Interviewer: The target is a protein adenylyltransferase, with this sequence: MKLSDIKTKSIPILKKHGIKKAAIFGSYVRGEETKESDIDLLVEFIDVKNKSLLDLIGLEQELEEFFNKKVDVITYNSIHPLLKDYILGEQEVFYEEEY

The starting design is an 80-residue minibinder: SPMLPRIVGSFLRHVRKTVRIAKSEAIAKVVVRSFLEHFLEFVREPEDKREMMRMVARARDKTKNPVLKSVLSFVLELLQ

A model of the two together, with the target as the first chain:
């Protein structure tokens, strides 16, 4: 599975789940991915205040079923301050919806 | 709860990622404690909590990564 396929094919699912911004980070961005590597996504929900962990898990599940790979999704709001510079420094934003 | 394996699976993925990213075991533990609190909002029944503890313990025993093993041991202490 190539990075460009992940970006292109995830967008309909991301839209279905009410995502307005998505980035990829981790091994796929660094070109270090293996068959066992997780897909690491960073997302922002359109209506963040009405979303919970269960919404995030539902998104992870649909992406995992579609790609037949483990998908780990975190939100921009949930990035721990001690990890923030690392994650944001390597993120590659590939989807962003504006009004 | 039928959602429990999914909740714990997601939690364990976040722990593994945190151990990869964090510069130290101490930082990993701080980060993991923070998001464990959010996951526990969805693990309320005593029966589910016991099952989560078993799943975390199995992951701890399975890994050869000493930092991950230490962080998962820390999680088990927090769950008691």

Where do they meet?

Designer: The binder's first helix lies across the target's hydrophobic Leu54 and Ile57, passes an acidic stretch that includes Glu60, Glu64, Asp72 and Asp40, and reaches Tyr86 and Ile87. Its second helix covers the target's His80, Leu82 and Leu83 at one end and Leu53 at the other. Every structure, gain, loss and tie here is computed rather than measured.

Interviewer: The first trial gives the binder tyrosine in place of Thr18 and tryptophan in place of Val31. What is the predicted impact on binding?

Designer: Strongly negative, most likely. Val31 nestles against the target's His80, Leu82 and Leu83, while Thr18 grazes Leu83. The variant cannot be placed reliably on the target, so crowding by the large rings is only an inference.

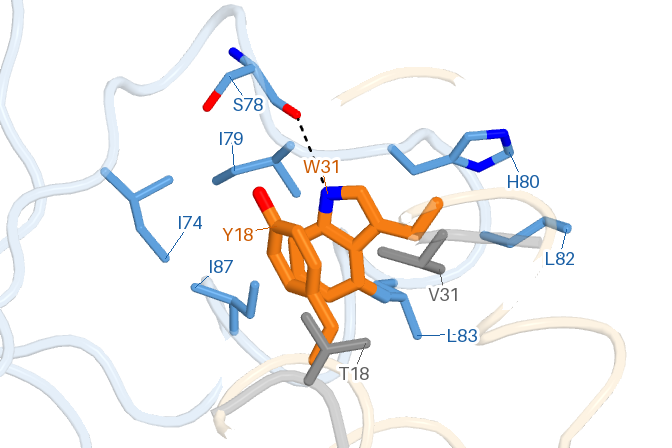
Binder tryptophan in place of Val31 and tyrosine in place of Thr18, with old side chains gray, new ones orange, and target residues, including His80, Leu82 and Leu83, blue. Throughout, dashed lines are the polar contacts of just the one model drawn; some don't hold up in repeat predictions, and the text doesn't count them.

Interviewer: Is aspartate in place of Ser10, with methionine in place of Val30, predicted to be an improvement?

Designer: No, a long step backward. Ser10 rests against the target's Ile57 and hydrogen-bonds to Glu60, and Val30 touches its Leu82. No dependable bound structure emerges. Aspartate might repel Glu60, but its effect cannot be separated from methionine's.

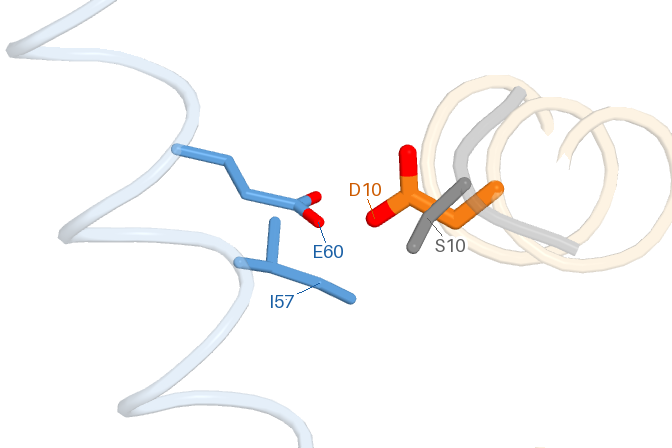
Aspartate in place of Ser10, with target Ile57 and Glu60.

Interviewer: Which way does predicted affinity move with histidine in place of Arg20 and tryptophan in place of Ile27?

Designer: Sharply downward, so the start remains the working design. Arg20 only brushes the target's Asp40, and Ile27 leans on its Leu82. The variant's position is too uncertain for contacts to explain the loss.

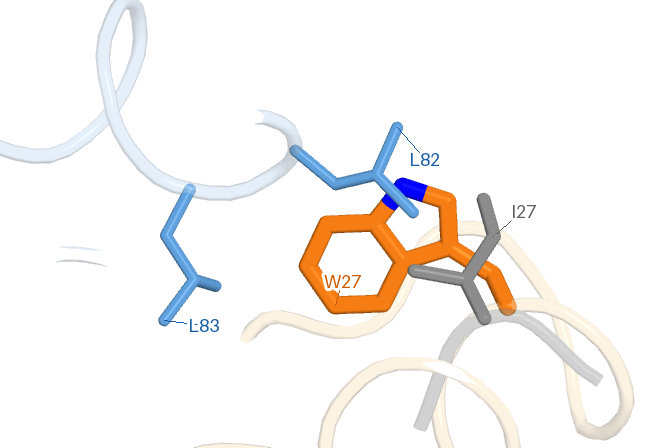
Tryptophan in place of Ile27, with target Leu82 and Leu83.

Interviewer: Assume lysine goes in place of His14. Is binding predicted to drop?

Designer: No, it's predicted to rise greatly. His14, in the first helix, hydrogen-bonds to the target's Asp72 and lies against Ile74. Lysine forms salt bridges with the target's Glu60 and Asp72 and a hydrogen bond to the backbone of Val73. A positive charge on a long, flexible chain seems well suited to these acids. Although binder Val30 loses its contact with target Leu82, this becomes the working design.

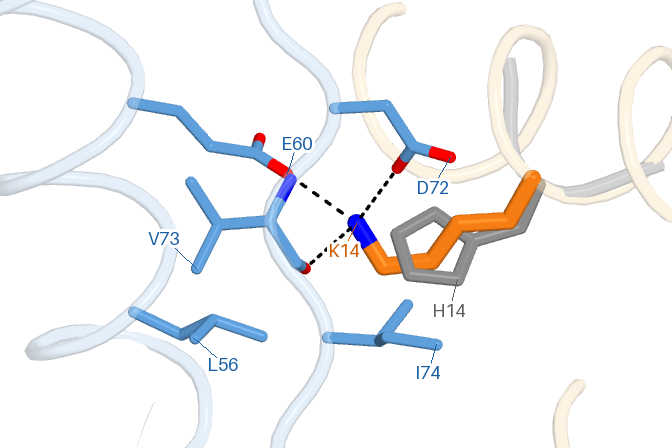
Lysine in place of His14, with target Glu60, Asp72 and Val73.

Interviewer: True or false: valine in place of Lys17 changes predicted binding very little.

Designer: True. Valine gives up lysine's salt bridge to the target's Asp40, keeps contact with Phe25 and touches Asp72. Binder Arg16 gains a salt bridge to target Asp38, which may compensate. The working design keeps Lys17.

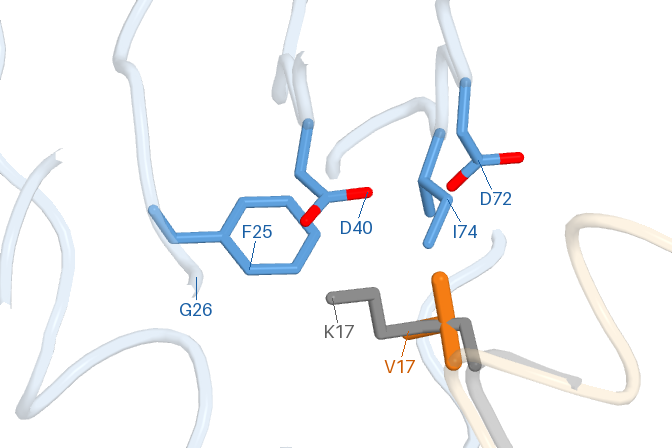
Valine in place of Lys17, with target Phe25, Asp40 and Asp72.

Interviewer: Describe the expected binding with threonine in place of Ile21 and tyrosine in place of Ile27.

Designer: It is predicted to be much weaker than the working design's. Ile21 fits against the target's Leu83, Tyr86 and Ile87, whereas the smaller, polar threonine reaches only Tyr86. Tyrosine keeps position 27's contact with target Leu82, and binder His38 now meets target Leu53. Lost hydrophobic cover at 21 is a plausible cause, though tyrosine may contribute.

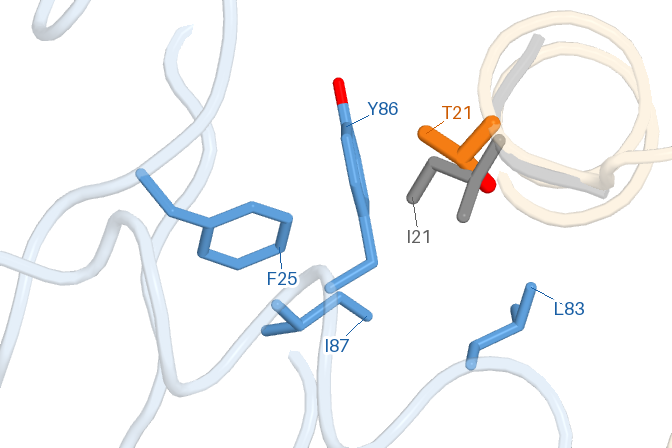
Threonine in place of Ile21, with target Leu83, Tyr86 and Ile87.

Interviewer: What impact is expected from lysine in place of Arg13?

Designer: Negligible, most likely. Both form salt bridges with the target's Glu60 and Glu64, which probably explains the tie. Lysine avoids arginine's close approach to the like-charged target Lys70 and hydrogen-bonds to the backbone of Val71, without evident benefit. Arg13 stays.

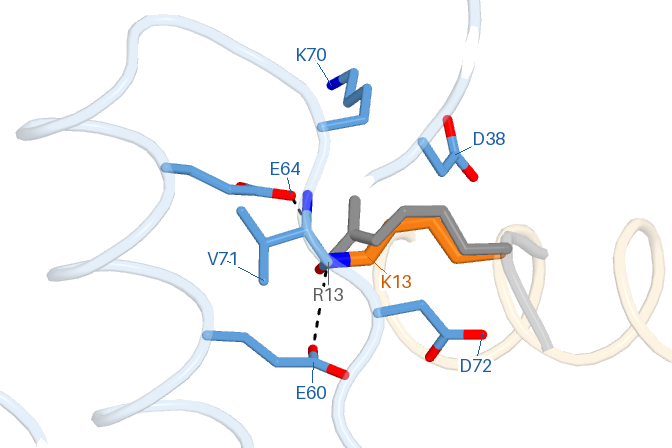
Lysine in place of Arg13, with target Glu60, Glu64, Lys70 and Val71.

Interviewer: Do the predictions make asparagine in place of Ser10, with phenylalanine in place of Ile21, an improvement?

Designer: No, a major setback. Asparagine preserves serine's contacts with the target's Ile57 and Glu60. Phenylalanine keeps target Tyr86 but trades Leu83 and Ile87 for Phe25. Binder Lys17 meanwhile leaves Phe25 and picks up target Asp38 and Asp72. The flat ring may fit this patch less well than isoleucine, but neither substitution is isolated.

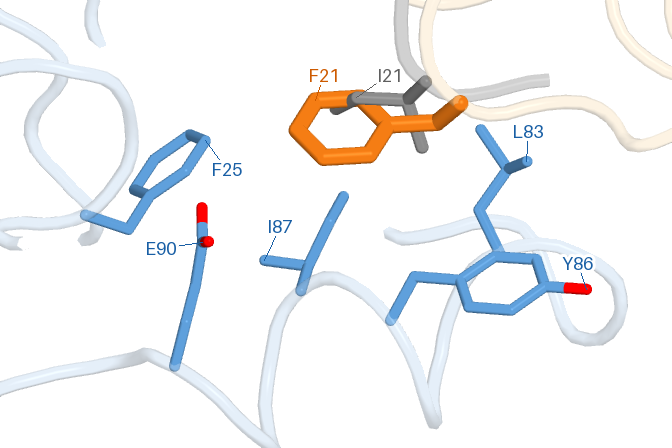
Phenylalanine in place of Ile21, with target Phe25, Leu83, Tyr86 and Ile87.

Interviewer: Where does computed affinity go with alanine in place of Arg6 and valine in place of Phe42?

Designer: Upward, and both enter the working design. Alanine still touches the target's Gln61, though arginine's hydrogen bond to it is gone. Valine, in the second helix, meets the target's Leu53 and Leu54 as phenylalanine does. Smaller side chains apparently suffice, but the contacts don't explain the gain or say which substitution earns it.

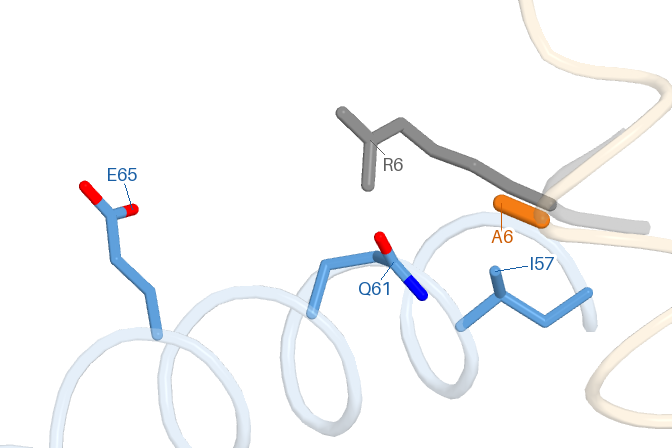
Alanine in place of Arg6, with target Ile57 and Gln61.

Interviewer: Suppose phenylalanine goes in place of Thr18. Is binding predicted to fall?

Designer: No, it's predicted to stay level. Threonine scarcely reaches the target's Leu83, while phenylalanine settles against both Ile74 and Leu83. However, binder Arg13 loses a hydrogen bond it makes in the working design to the backbone of target Val71, perhaps offsetting the added packing. Thr18 stays.

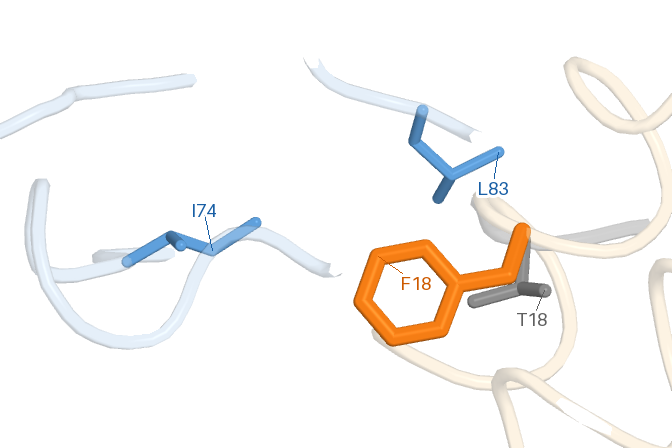
Phenylalanine in place of Thr18, with target Ile74 and Leu83.

Interviewer: True or false: serine in place of Ile7, with leucine in place of Val42, makes little difference to modelled binding.

Designer: False; predicted binding deteriorates badly. Ile7 presses against the target's Leu54 and Ile57, which serine hardly reaches. Leucine retains valine's contacts with target Leu53 and Leu54. That points to lost hydrophobic packing at position 7, although leucine cannot be cleared.

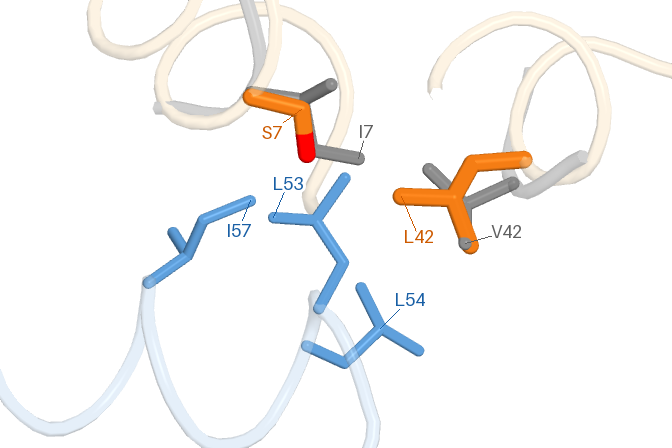
Leucine in place of Val42 and serine in place of Ile7, with target Leu53, Leu54 and Ile57.

Interviewer: How does a variant with glutamate in place of Arg20 and aspartate in place of Ile27 compare with the working design?

Designer: It is predicted to bind more tightly, and both substitutions carry forward. Going into this trial, Arg20 forms a salt bridge with the target's Asp40 but also sits near its positive Arg30. Glutamate makes no lasting contact, and aspartate keeps position 27 against target Leu82. Relief of repulsion may help, even with that bridge gone and one between binder Lys17 and target Asp72 also lost. The credit belongs to the pair.

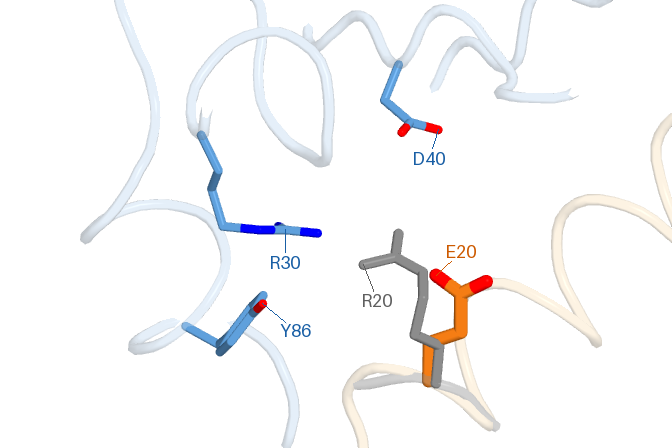
Glutamate in place of Arg20, with target Arg30 and Asp40.

Interviewer: How would you describe the predicted impact of tyrosine in place of Val31?

Designer: Heavily negative, most likely. Tyrosine meets the same target residues as valine, His80, Leu82 and Leu83, but binder Asp27 and Val30 both come away from Leu82. The ring probably props the second helix off the surface, which would also fit the earlier trial with tryptophan here.

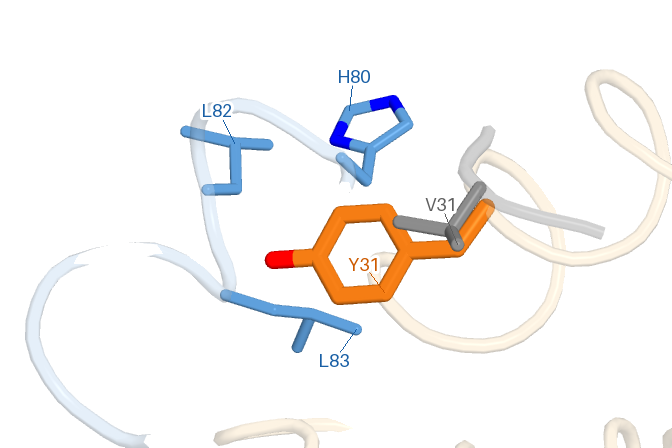
Tyrosine in place of Val31, with target His80, Leu82 and Leu83.

Interviewer: Is isoleucine in place of Leu4, with lysine in place of His38, expected to improve on the working design?

Designer: No, they come out roughly equal, and neither substitution is kept. Position 4 has no persistent target contact with either side chain, and position 38 only skims the target's Leu53 either way. Both seem peripheral.

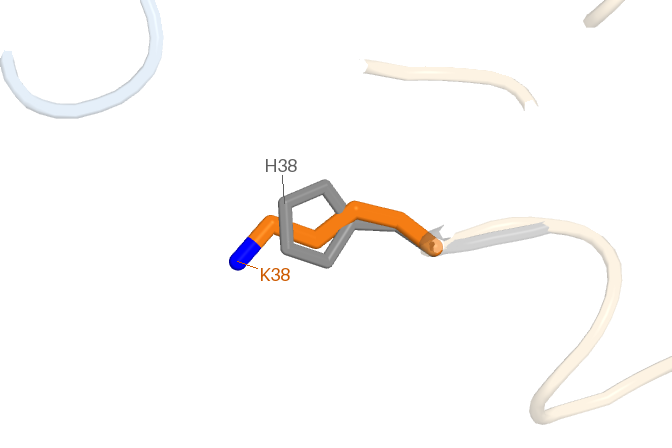
Lysine in place of His38, with no target residue near enough to show.

Interviewer: Which way does modelled affinity move with glutamate in place of Arg13 and tryptophan in place of Ile21?

Designer: Downward. Glutamate forfeits arginine's salt bridges to the target's Glu60 and Glu64 and puts negative charge near Asp38. Tryptophan keeps isoleucine's partners, adds target Phe25, Asp40 and Ile74, and hydrogen-bonds to Tyr86. The charge reversal may outweigh that broader contact, but whether tryptophan alone helps or hurts is unknown.

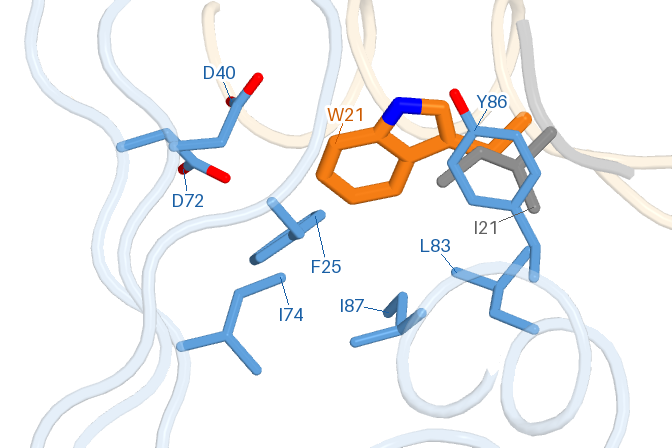
Tryptophan in place of Ile21, with target Phe25, Leu83, Tyr86 and Ile87.

Interviewer: Assume arginine in place of Lys14 and histidine in place of Lys17. Is binding predicted to drop?

Designer: Yes, it's predicted to drop. Arginine retains the hydrogen bond to the backbone of target Val73 and touches Ile74, but lacks lysine's salt bridges to Glu60 and Asp72. Histidine loses Lys17's bridge to target Asp40 and makes only glancing contact. Either loss could matter, and positive charge alone seems not to guarantee the bridges at 14.

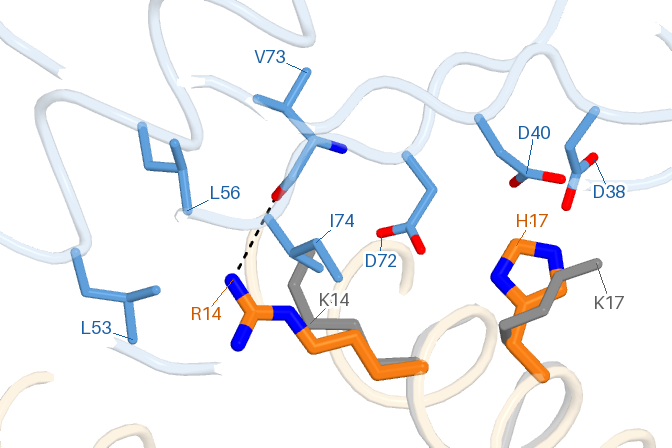
Arginine in place of Lys14 and histidine in place of Lys17, with target Asp40, Asp72, Val73 and Ile74.

Interviewer: Which design ranks highest overall?

Designer: The one carrying Ala6, Lys14, Glu20, Asp27 and Val42, which is predicted to bind far better than the start, with a confidently modelled interface: SPMLPAIVGSFLRKVRKTVEIAKSEADAKVVVRSFLEHFLEVVREPEDKREMMRMVARARDKTKNPVLKSVLSFVLELLQ

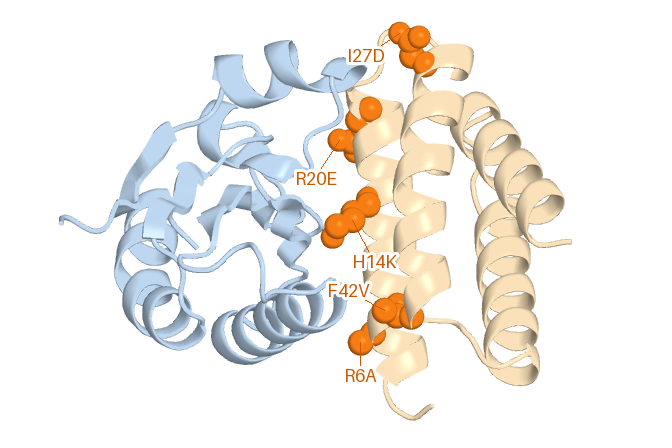
The final complex, with the target pale blue, the binder pale orange and side chains that differ from the start as orange spheres.

Interviewer: What does this target want from a binder?

Designer: The predictions favor a positive center with hydrophobic packing on both sides. The clearest preference is for lysine at binder position 14, bridging the target's Glu60 and Asp72. Position 13 takes arginine or lysine to meet target Glu60 and Glu64, while 17 tolerates valine as well as lysine.

On one flank, they favor binder Ile7 against target Leu54 and Ile57, with a small Ser10 bonding to target Glu60. Binder Phe39 and Val42 cover target Leu53 and Leu54, and alanine suffices at 6. On the other flank, they favor binder Ile21 against target Leu83, Tyr86 and Ile87, and a compact Val31 against target His80, Leu82 and Leu83. Binder Glu20 and Asp27 are favored as a pair.

They argue most directly against a large ring at 31. Less certainly, since these substitutions come paired with others, they discourage acids at 10 or 13, small polar residues at 7 or 21, and aromatic rings at 21 or 27.